# Side-chain changes in a nanobody against an archaeal CDC48 N-terminal domain

Target, a CDC48 N-terminal subdomain-containing protein from Desulfurococcaceae: MLSSESGSPQQPQKRDIKQLVAVIPPASEMLGRGVKKIPERRVRIRLREGIPENTIYVSSKLAGELGIKDMAQVSVSGKKLTLRVLISEDLPEGEVWANADFMRKNGISDNSMVTLRSA

Starting nanobody: EVQLQASGGGLVQAGGSLRLSCAASGSNFTIVSMAWYRQSPGKERELVAKSIVDVTKYADSVKGRFTISNDAAKNTVDLQMNSLKPEDTAVYYCNAKVYDLWKRSPYPDDVWGQGTQVTVSS

The predicted pose of the binder on its target:
């Protein structure tokens, strides 16, 4: 059993919601008419033994930026994998975590850069 | 649904040791993380130690003295507390972040166990 600690920045952030306090606009305007979601982002993938197969841990901030609901696509070097998303706030910025055995079988190495997008 | 049962608290003299245990029970869930928090009278509940998959995190005040460990076969997380000080006196709570496989939600639920009192006498 390992007791090592890896980079562990606290990600205490709740979703950022912008609103006008003095005047309450319609809910659609408050919830993000001016917020753009990006279609994809390159992220570092880390492989962990205890994560379920076909699963990727993603922060709520990153999922929000990409419009991810419950499924995401990871791609690298012409390979594409669709994975079930589980939200975790304990990830270092710019990282996602996935199952080690599953990703290695699909040719994806620990600590490599991959493209993440909503599926 | 998931339930947490905490145990192992008690009275100990400064410099002594205690081991807390937290067991998760239920079906059709995935545990993302398990943690111990503590709360002293008049203070906010604070994180003591957290286990996220194979990564551990500790409050600065307990580093080097406390060790969190898990047993995936038993769905338990333990907190070994050594070199206890009077300021460690608190009610300790275990917490788990879990996914309910039937709900298809990517967001975990927080589950809390009952508190267990730890009292460190000088």
């Amino acid at each position: 059993m390992l007791s090592s600690e890896s980079g562990s920045p606290q990600q205490p952030q709740k979703r950022d919601i912008k609103q006008l306090v003095a005047v309450i606009p319609p809910a659609s305007e408050m919830l993000g008419r001016g917020v753009k979601k990006i279609p994809e982002r390159r992220v570092r993938i880390r492989l962990r033994e205890g994560i379920p197969e076909n699963t990727i841990y993603v922060s709520s901030k990153l999922a929000g930026e990409l419009g991810i609901k419950d499924m995401a696509q990871v791609s690298v070097s012409g390979k594409k994998l669709t994975l079930r998303v589980l939200i975790s706030e304990d990830l270092p910025e710019g990282e996602v975590w996935a199952n080690a055995d599953f990703m290695r079988k699909n040719g994806i190495s620990d600590n490599s850069m991959v493209t993440l997008r909503s599926a | 649904e998931v339930q947490l049962q905490a145990s192992g608290g008690g009275l100990v003299q400064a410099g002594g040791s205690l081991r807390l245990s937290c067991a998760a029970s239920g079906s059709n869930f995935t545990i993302v993380s398990m943690a111990w928090y503590r709360q002293s009278p008049g203070k906010e509940r604070e994180l003591v130690a957290k286990s996220i998959v194979d990564v551990t995190k500790y409050a600065d005040s307990v580093k080097g003295r406390f060790t969190i460990s898990n047993d995936a076969a038993k769905n338990t997380v333990d907190l070994q507390m050594n070199s206890l000080k009077p300021e460690d006196t608190a009610v300790y709570y275990c917490n788990a972040k879990v996914y309910d496989l039937w709900k298809r939600s990517p967001y975990p639920d927080d589950v809390w166990g009952q508190g267990t009192q730890v009292t460190v006498s000088s």

Residues are numbered sequentially along each chain, not by an antibody scheme. At the start, the binder's CDR2 loop lies against target Tyr57, Trp97 and their neighbours, forming salt bridges with target Arg48 and Asp90. CDR3 runs along the target strand bearing Val85, Leu86 and Ile87, while CDR1 touches target Tyr57. All structures and outcomes come from computation, and none has been measured experimentally.

## 1. Positions 52 and 58

Changing isoleucine 52 to arginine and tyrosine 58 to valine makes predicted binding far weaker. Binder Ile52 rests on target Asp90 and Trp97, whereas Tyr58 has no steady contact. The variant cannot be placed on the target reliably, so contacts cannot explain the loss. The starting design stays.

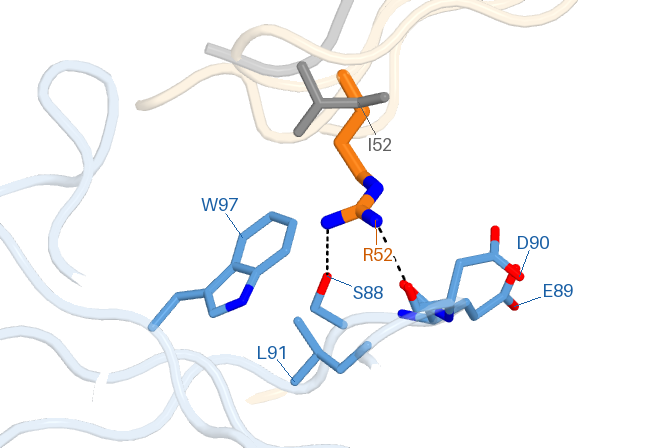
Isoleucine 52 to arginine near target Asp90 and Trp97, with the old side chain gray, the new one orange and target residues blue. The close-ups each come from a single predicted structure, whose polar contacts are dashed; some don't hold up in repeat predictions, and the text doesn't count them.

## 2. Positions 52 and 55

With isoleucine 52 to phenylalanine and valine 55 to isoleucine, the binder is predicted to bind better. The pose shifts, and Phe52 adds target Tyr57, Ser88 and Leu91 to the existing Asp90 and Trp97 contacts. Binder Ile55 meets target Trp97, as valine did. The ring probably covers this partly hydrophobic patch more fully, though neither change is tested alone. Both are carried forward.

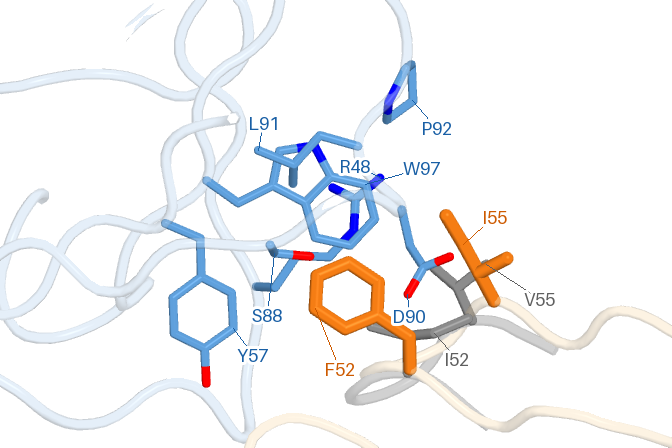
Isoleucine 52 to phenylalanine and valine 55 to isoleucine, with target Tyr57, Asp90, Leu91 and Trp97.

## 3. Positions 54 and 106

Aspartate 54 to glutamate, together with proline 106 to arginine, leaves predicted binding much weaker. Glu54 retains the salt bridge to target Arg48. In a shifted pose, Arg106 keeps the backbone hydrogen bond to target Ile87 and reaches the backbone of target Ile68 and Lys69, but gives up proline's packing on target Asp70 and Val85. A compact, rigid residue may suit this spot better. Both changes are dropped.

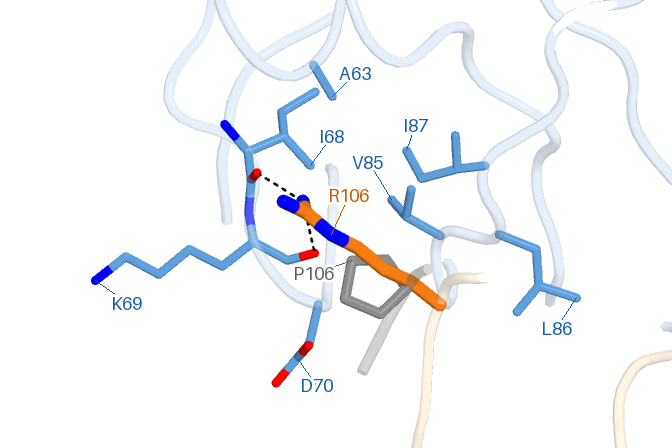
Proline 106 to arginine, with target Ile68, Lys69, Asp70, Val85 and Ile87.

## 4. Positions 30 and 31

Predicted binding is stronger after threonine 30 to histidine and isoleucine 31 to valine. Threonine only grazes target Pro52, but histidine lies against it and hydrogen-bonds to target Tyr57 as the pose adjusts. Binder position 31 has no steady contact in either form, making the polar ring the likelier contributor. The pair joins the best design so far.

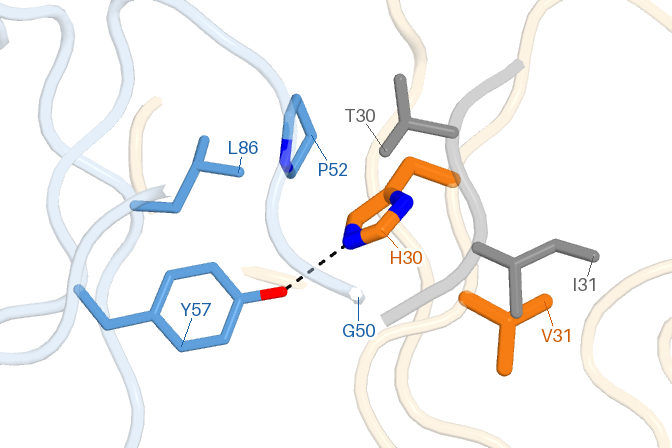
Threonine 30 to histidine and isoleucine 31 to valine, near target Pro52 and Tyr57.

## 5. Position 33

Serine 33 to threonine leaves predicted binding essentially unchanged. A marginal contact with target Asp90 becomes a hydrogen bond, and binder Leu101 gains a backbone hydrogen bond to target Arg84. These bonds may merely replace ones made with water. Serine stays.

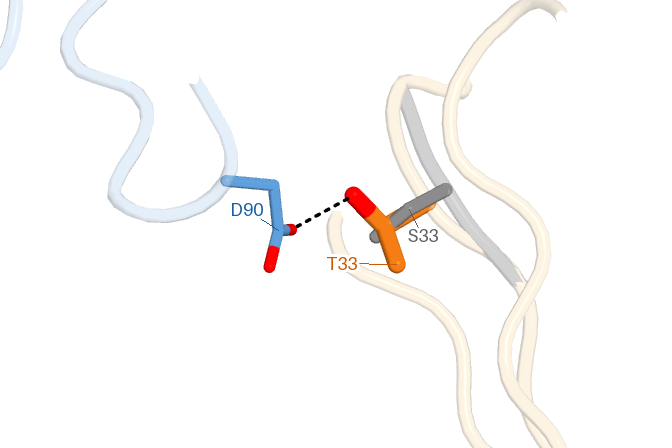
Serine 33 to threonine beside target Asp90.

## 6. Positions 52 and 100

A variant with phenylalanine 52 to tryptophan and aspartate 100 to glutamate is predicted to bind far worse. The pose moves, and Trp52 holds only target Asp90, losing Tyr57, Ser88, Leu91 and Trp97. Neither acid at binder position 100 makes steady contact, which suggests that the double ring is too bulky for its site. Neither change is kept.

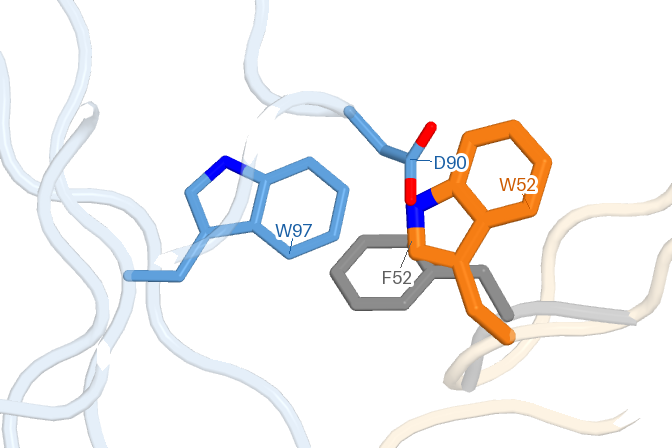
Phenylalanine 52 to tryptophan near target Asp90 and Trp97, with the old binder laid onto the new pose.

## 7. Positions 54 and 104

Combining aspartate 54 to glutamate with arginine 104 to histidine weakens predicted binding. Glu54 again preserves the salt bridge to target Arg48, in an altered pose. The shorter, mostly neutral His104 loses arginine's salt bridge to target Asp70. That is a plausible cause, although glutamate may contribute. The pair is discarded.

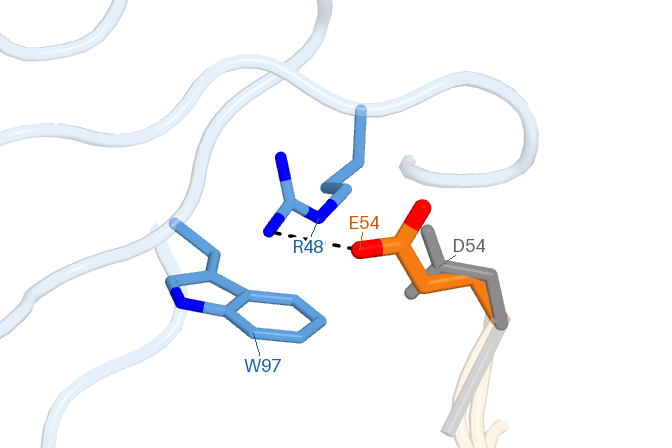
Aspartate 54 to glutamate, with target Arg48 and Trp97.

## 8. Positions 99 and 107

After tyrosine 99 to leucine and tyrosine 107 to phenylalanine, predicted binding is about the same. Leu99 keeps target Leu86 and adds Arg84, while Phe107 rests on target Ile87 as tyrosine did. Binder His30 loses its hydrogen bond to target Tyr57. Hydrophobic contact appears sufficient at both changed positions, but the tyrosines stay.

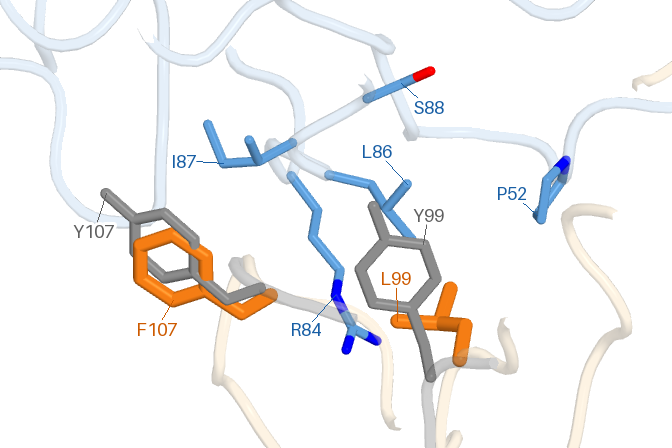
Tyrosine 99 to leucine and tyrosine 107 to phenylalanine, with target Arg84, Leu86 and Ile87.

## 9. Position 53

Valine 53 to phenylalanine, made alone, strengthens predicted binding. Valine touches target Arg48 and Trp97, and the ring extends this to Ile51 and Tyr57. The pose shifts, bringing binder Ile55 onto target Pro92 and binder Leu101 onto target Pro52. A broad, flat side chain seems to fit well among these aromatic and arginine side chains. Phe53 is carried forward.

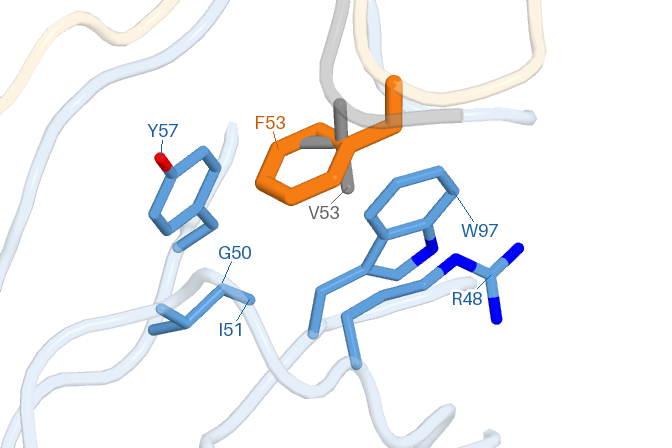
Valine 53 to phenylalanine, with target Arg48, Ile51, Tyr57 and Trp97.

## 10. Positions 99 and 105

The binder is predicted to bind worse with tyrosine 99 to histidine and serine 105 to asparagine. His99 still meets target Leu86, but binder Val32 and Pro108 lose it. Binder position 105 has no steady contact before or after. A more polar ring may be a poorer partner for leucine, and the best design so far stands.

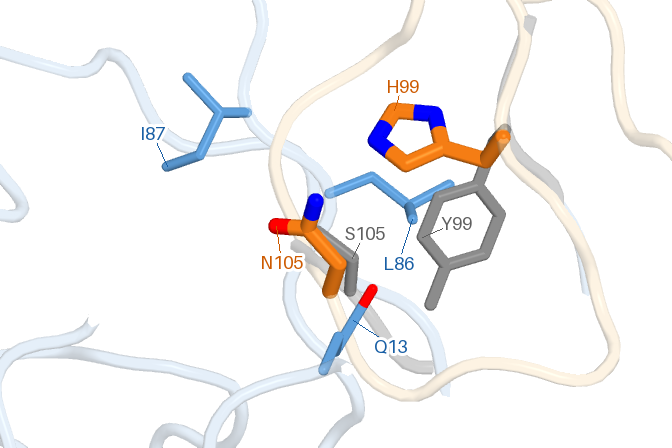
Tyrosine 99 to histidine and serine 105 to asparagine, with target Leu86 and Ile87 and the old binder laid onto the new pose.

## 11. Positions 30 and 53

Histidine 30 to isoleucine, with phenylalanine 53 to valine, gives weaker predicted binding. Ile30 touches target Pro52 and Leu86 but cannot hydrogen-bond to Tyr57. Val53 reaches the same target residues as the ring, though the pose shifts and the target's Pro92 and Pro52 lose binder Ile55 and Leu101. Either change could be responsible, and neither is kept.

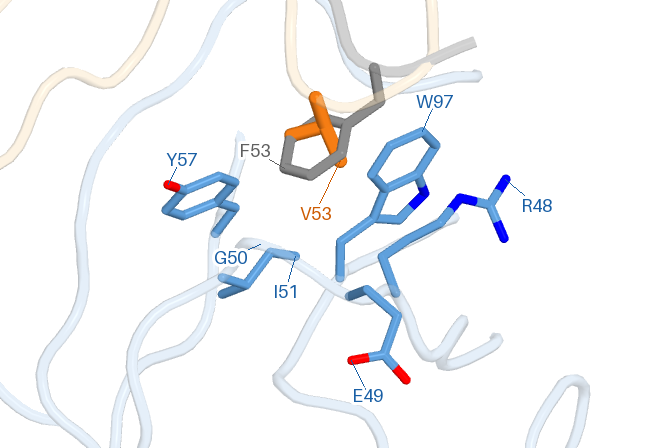
Phenylalanine 53 to valine, with target Arg48, Ile51, Tyr57 and Trp97.

## 12. Positions 52 and 53

Reverting phenylalanine 52 to isoleucine and phenylalanine 53 to valine weakens predicted binding greatly. Ile52 loses target Tyr57 and Leu91, and Val53 loses target Ile51 and Tyr57. The shifted pose restores a salt bridge from binder Lys57 to target Asp90, which apparently cannot replace the lost packing. Both rings stay.

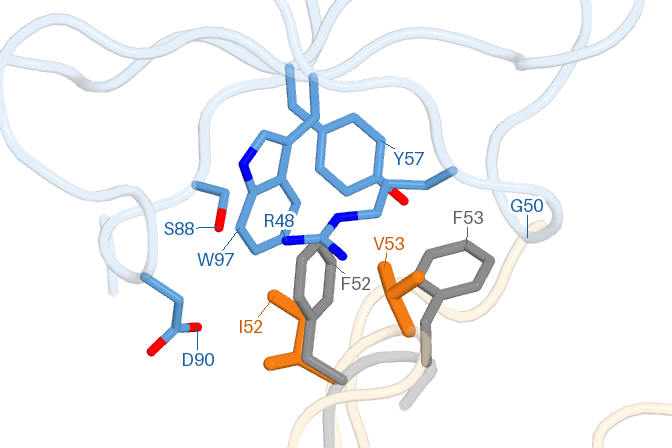
Phenylalanine 52 to isoleucine and phenylalanine 53 to valine, near target Arg48, Tyr57 and Trp97, with the old binder laid onto the new pose.

## 13. Position 52

With only phenylalanine 52 to lysine, the design is predicted to bind far worse. Lysine forms a salt bridge with target Asp90 and a hydrogen bond to Ser88, but leaves target Tyr57, Leu91 and Trp97 as the pose moves. Despite the nearby acid, this single change suggests that hydrophobic packing matters more here than charge pairing. Phe52 remains.

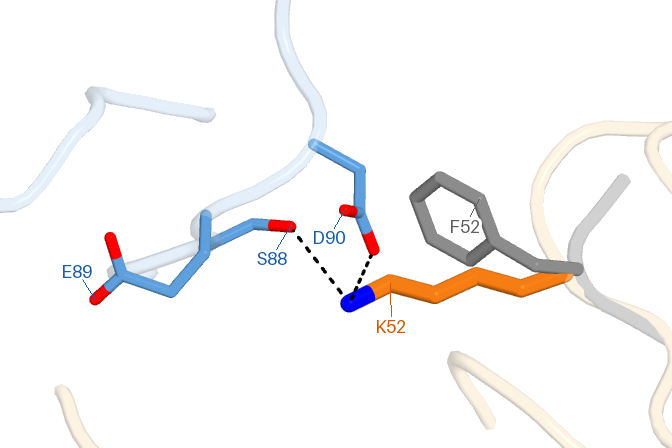
Phenylalanine 52 to lysine, with target Ser88 and Asp90 and the old binder laid onto the new pose.

## 14. Positions 33 and 108

Predicted binding is much weaker following serine 33 to valine and proline 108 to isoleucine. Val33, like serine, only brushes target Asp90, but lacks a hydroxyl to offer it. Ile108 loses proline's contact with target Leu86, and binder Val32 also leaves that residue. Proline may help shape CDR3, though these small contact differences do not fully explain the drop. The pair is dropped.

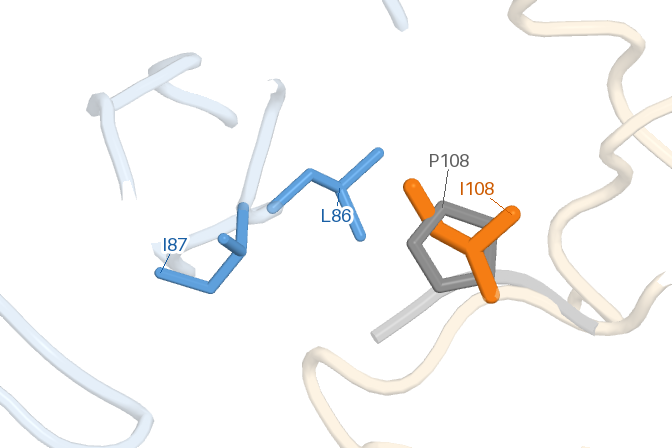
Proline 108 to isoleucine, with target Leu86 and Ile87.

## 15. Positions 53 and 99

Phenylalanine 53 to aspartate plus tyrosine 99 to methionine has little effect on predicted binding. Asp53 gives up target Ile51 and Tyr57, keeps Trp97 and forms a salt bridge with Arg48. Met99 spreads from target Leu86 to Thr55 and Arg84. The new charge pair, methionine's packing or both may offset the missing ring. The best design so far is retained.

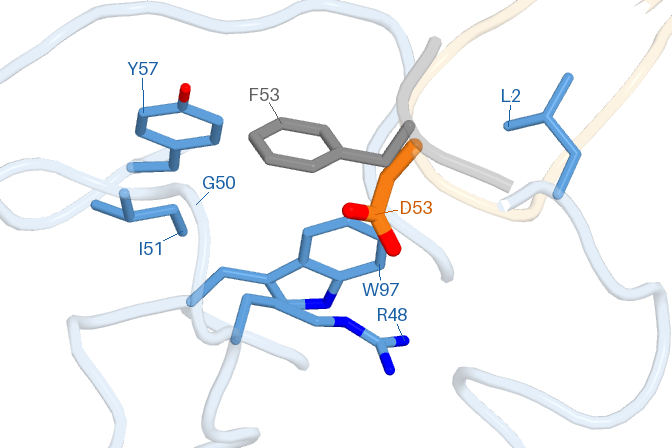
Phenylalanine 53 to aspartate, with target Arg48, Ile51, Tyr57 and Trp97.

## 16. Positions 54 and 108

Changing aspartate 54 to asparagine and proline 108 to valine yields a design predicted to bind worse. Neutral Asn54 cannot keep the salt bridge to target Arg48, and Val108 only skims target Leu86, against which proline sits firmly. Both losses may count, and neither change is adopted.

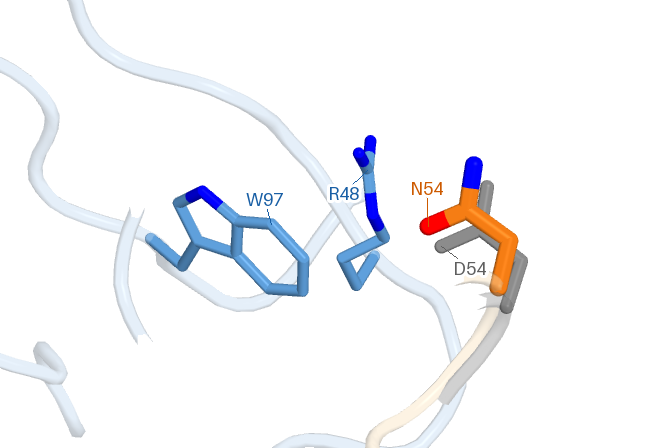
Aspartate 54 to asparagine, with target Arg48 and Trp97.

## 17. Positions 33 and 52

Serine 33 to alanine and phenylalanine 52 to tyrosine together make predicted binding far weaker. Ala33 loses serine's marginal contact with target Asp90. Tyr52 keeps target Asp90 and Trp97 but loses Tyr57 and Leu91, perhaps because its hydroxyl is hard to accommodate there. Alanine's share is unknown, and both changes are discarded.

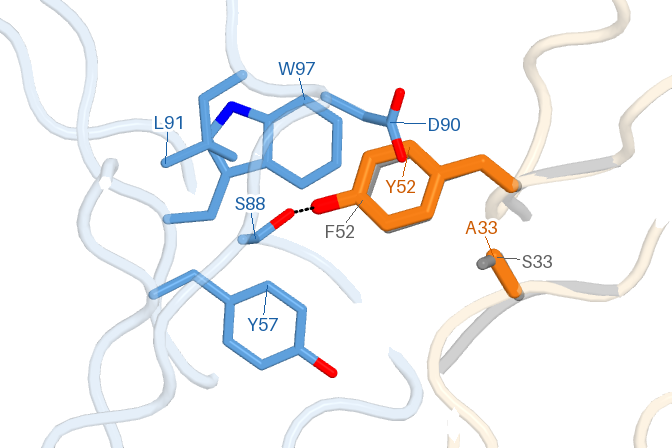
Serine 33 to alanine and phenylalanine 52 to tyrosine, near target Tyr57, Asp90, Leu91 and Trp97, with the old binder laid onto the new pose.

## 18. Positions 32 and 105

With valine 32 to glycine and serine 105 to asparagine, predicted binding is stronger. Glycine gives up most of valine's contact with target Tyr57 and Leu86, and binder position 105 still has no steady partner. In the shifted pose, binder Tyr99 reaches target Tyr57 and hydrogen-bonds to the backbone of target Ile87, while binder Ser33 bonds to target Asp90. Removing valine may let its neighbours settle closer, although that change is not tested alone. Both are kept.

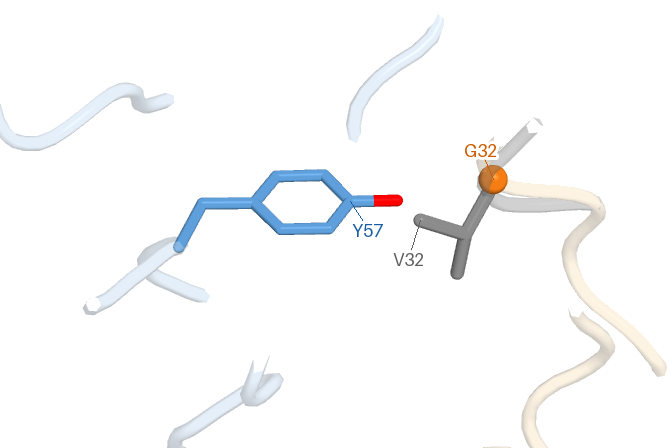
Valine 32 to glycine beside target Tyr57, with the old binder laid onto the new pose.

## The best design and what the target favors

The best design overall comes from trial 18: EVQLQASGGGLVQAGGSLRLSCAASGSNFHVGSMAWYRQSPGKERELVAKSFFDITKYADSVKGRFTISNDAAKNTVDLQMNSLKPEDTAVYYCNAKVYDLWKRNPYPDDVWGQGTQVTVSS

It carries His30, Val31, Gly32, Phe52, Phe53, Ile55 and Asn105. Its interface is modelled with confidence, and it is predicted to bind far better than the starting nanobody.

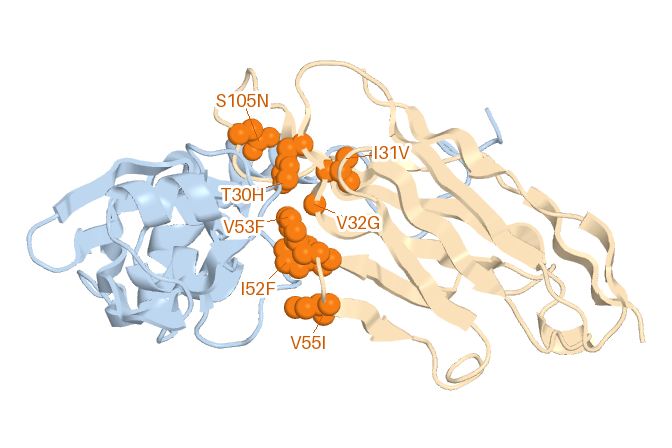
The final complex, with the target pale blue, the binder pale orange and side chains that differ from the start as orange spheres.

The predictions favor a hydrophobic CDR2 centre over target Tyr57, Leu91 and Trp97. Binder position 52 does best with phenylalanine, since every variant with a charged, larger, smaller or hydroxyl-bearing residue there fares worse. At binder position 53, phenylalanine outperforms valine, and aspartate is tolerated alongside Met99.

Around this centre, the favored design pairs binder Asp54 with target Arg48, binder Lys50 and Ser33 with target Asp90, and binder Arg104 with target Asp70. Binder His30 supplies a hydrogen-bonding ring for target Pro52 and Tyr57, and glycine at binder position 32 appears to leave useful room.

Along the target strand from Arg84 to Ile87, the predictions favor backbone hydrogen bonds from CDR3, a largely hydrophobic residue at binder position 99, and prolines at 106 and 108. Replacing those prolines or removing the charge at binder position 54 or 104 looks best avoided, although each was tried only alongside another change.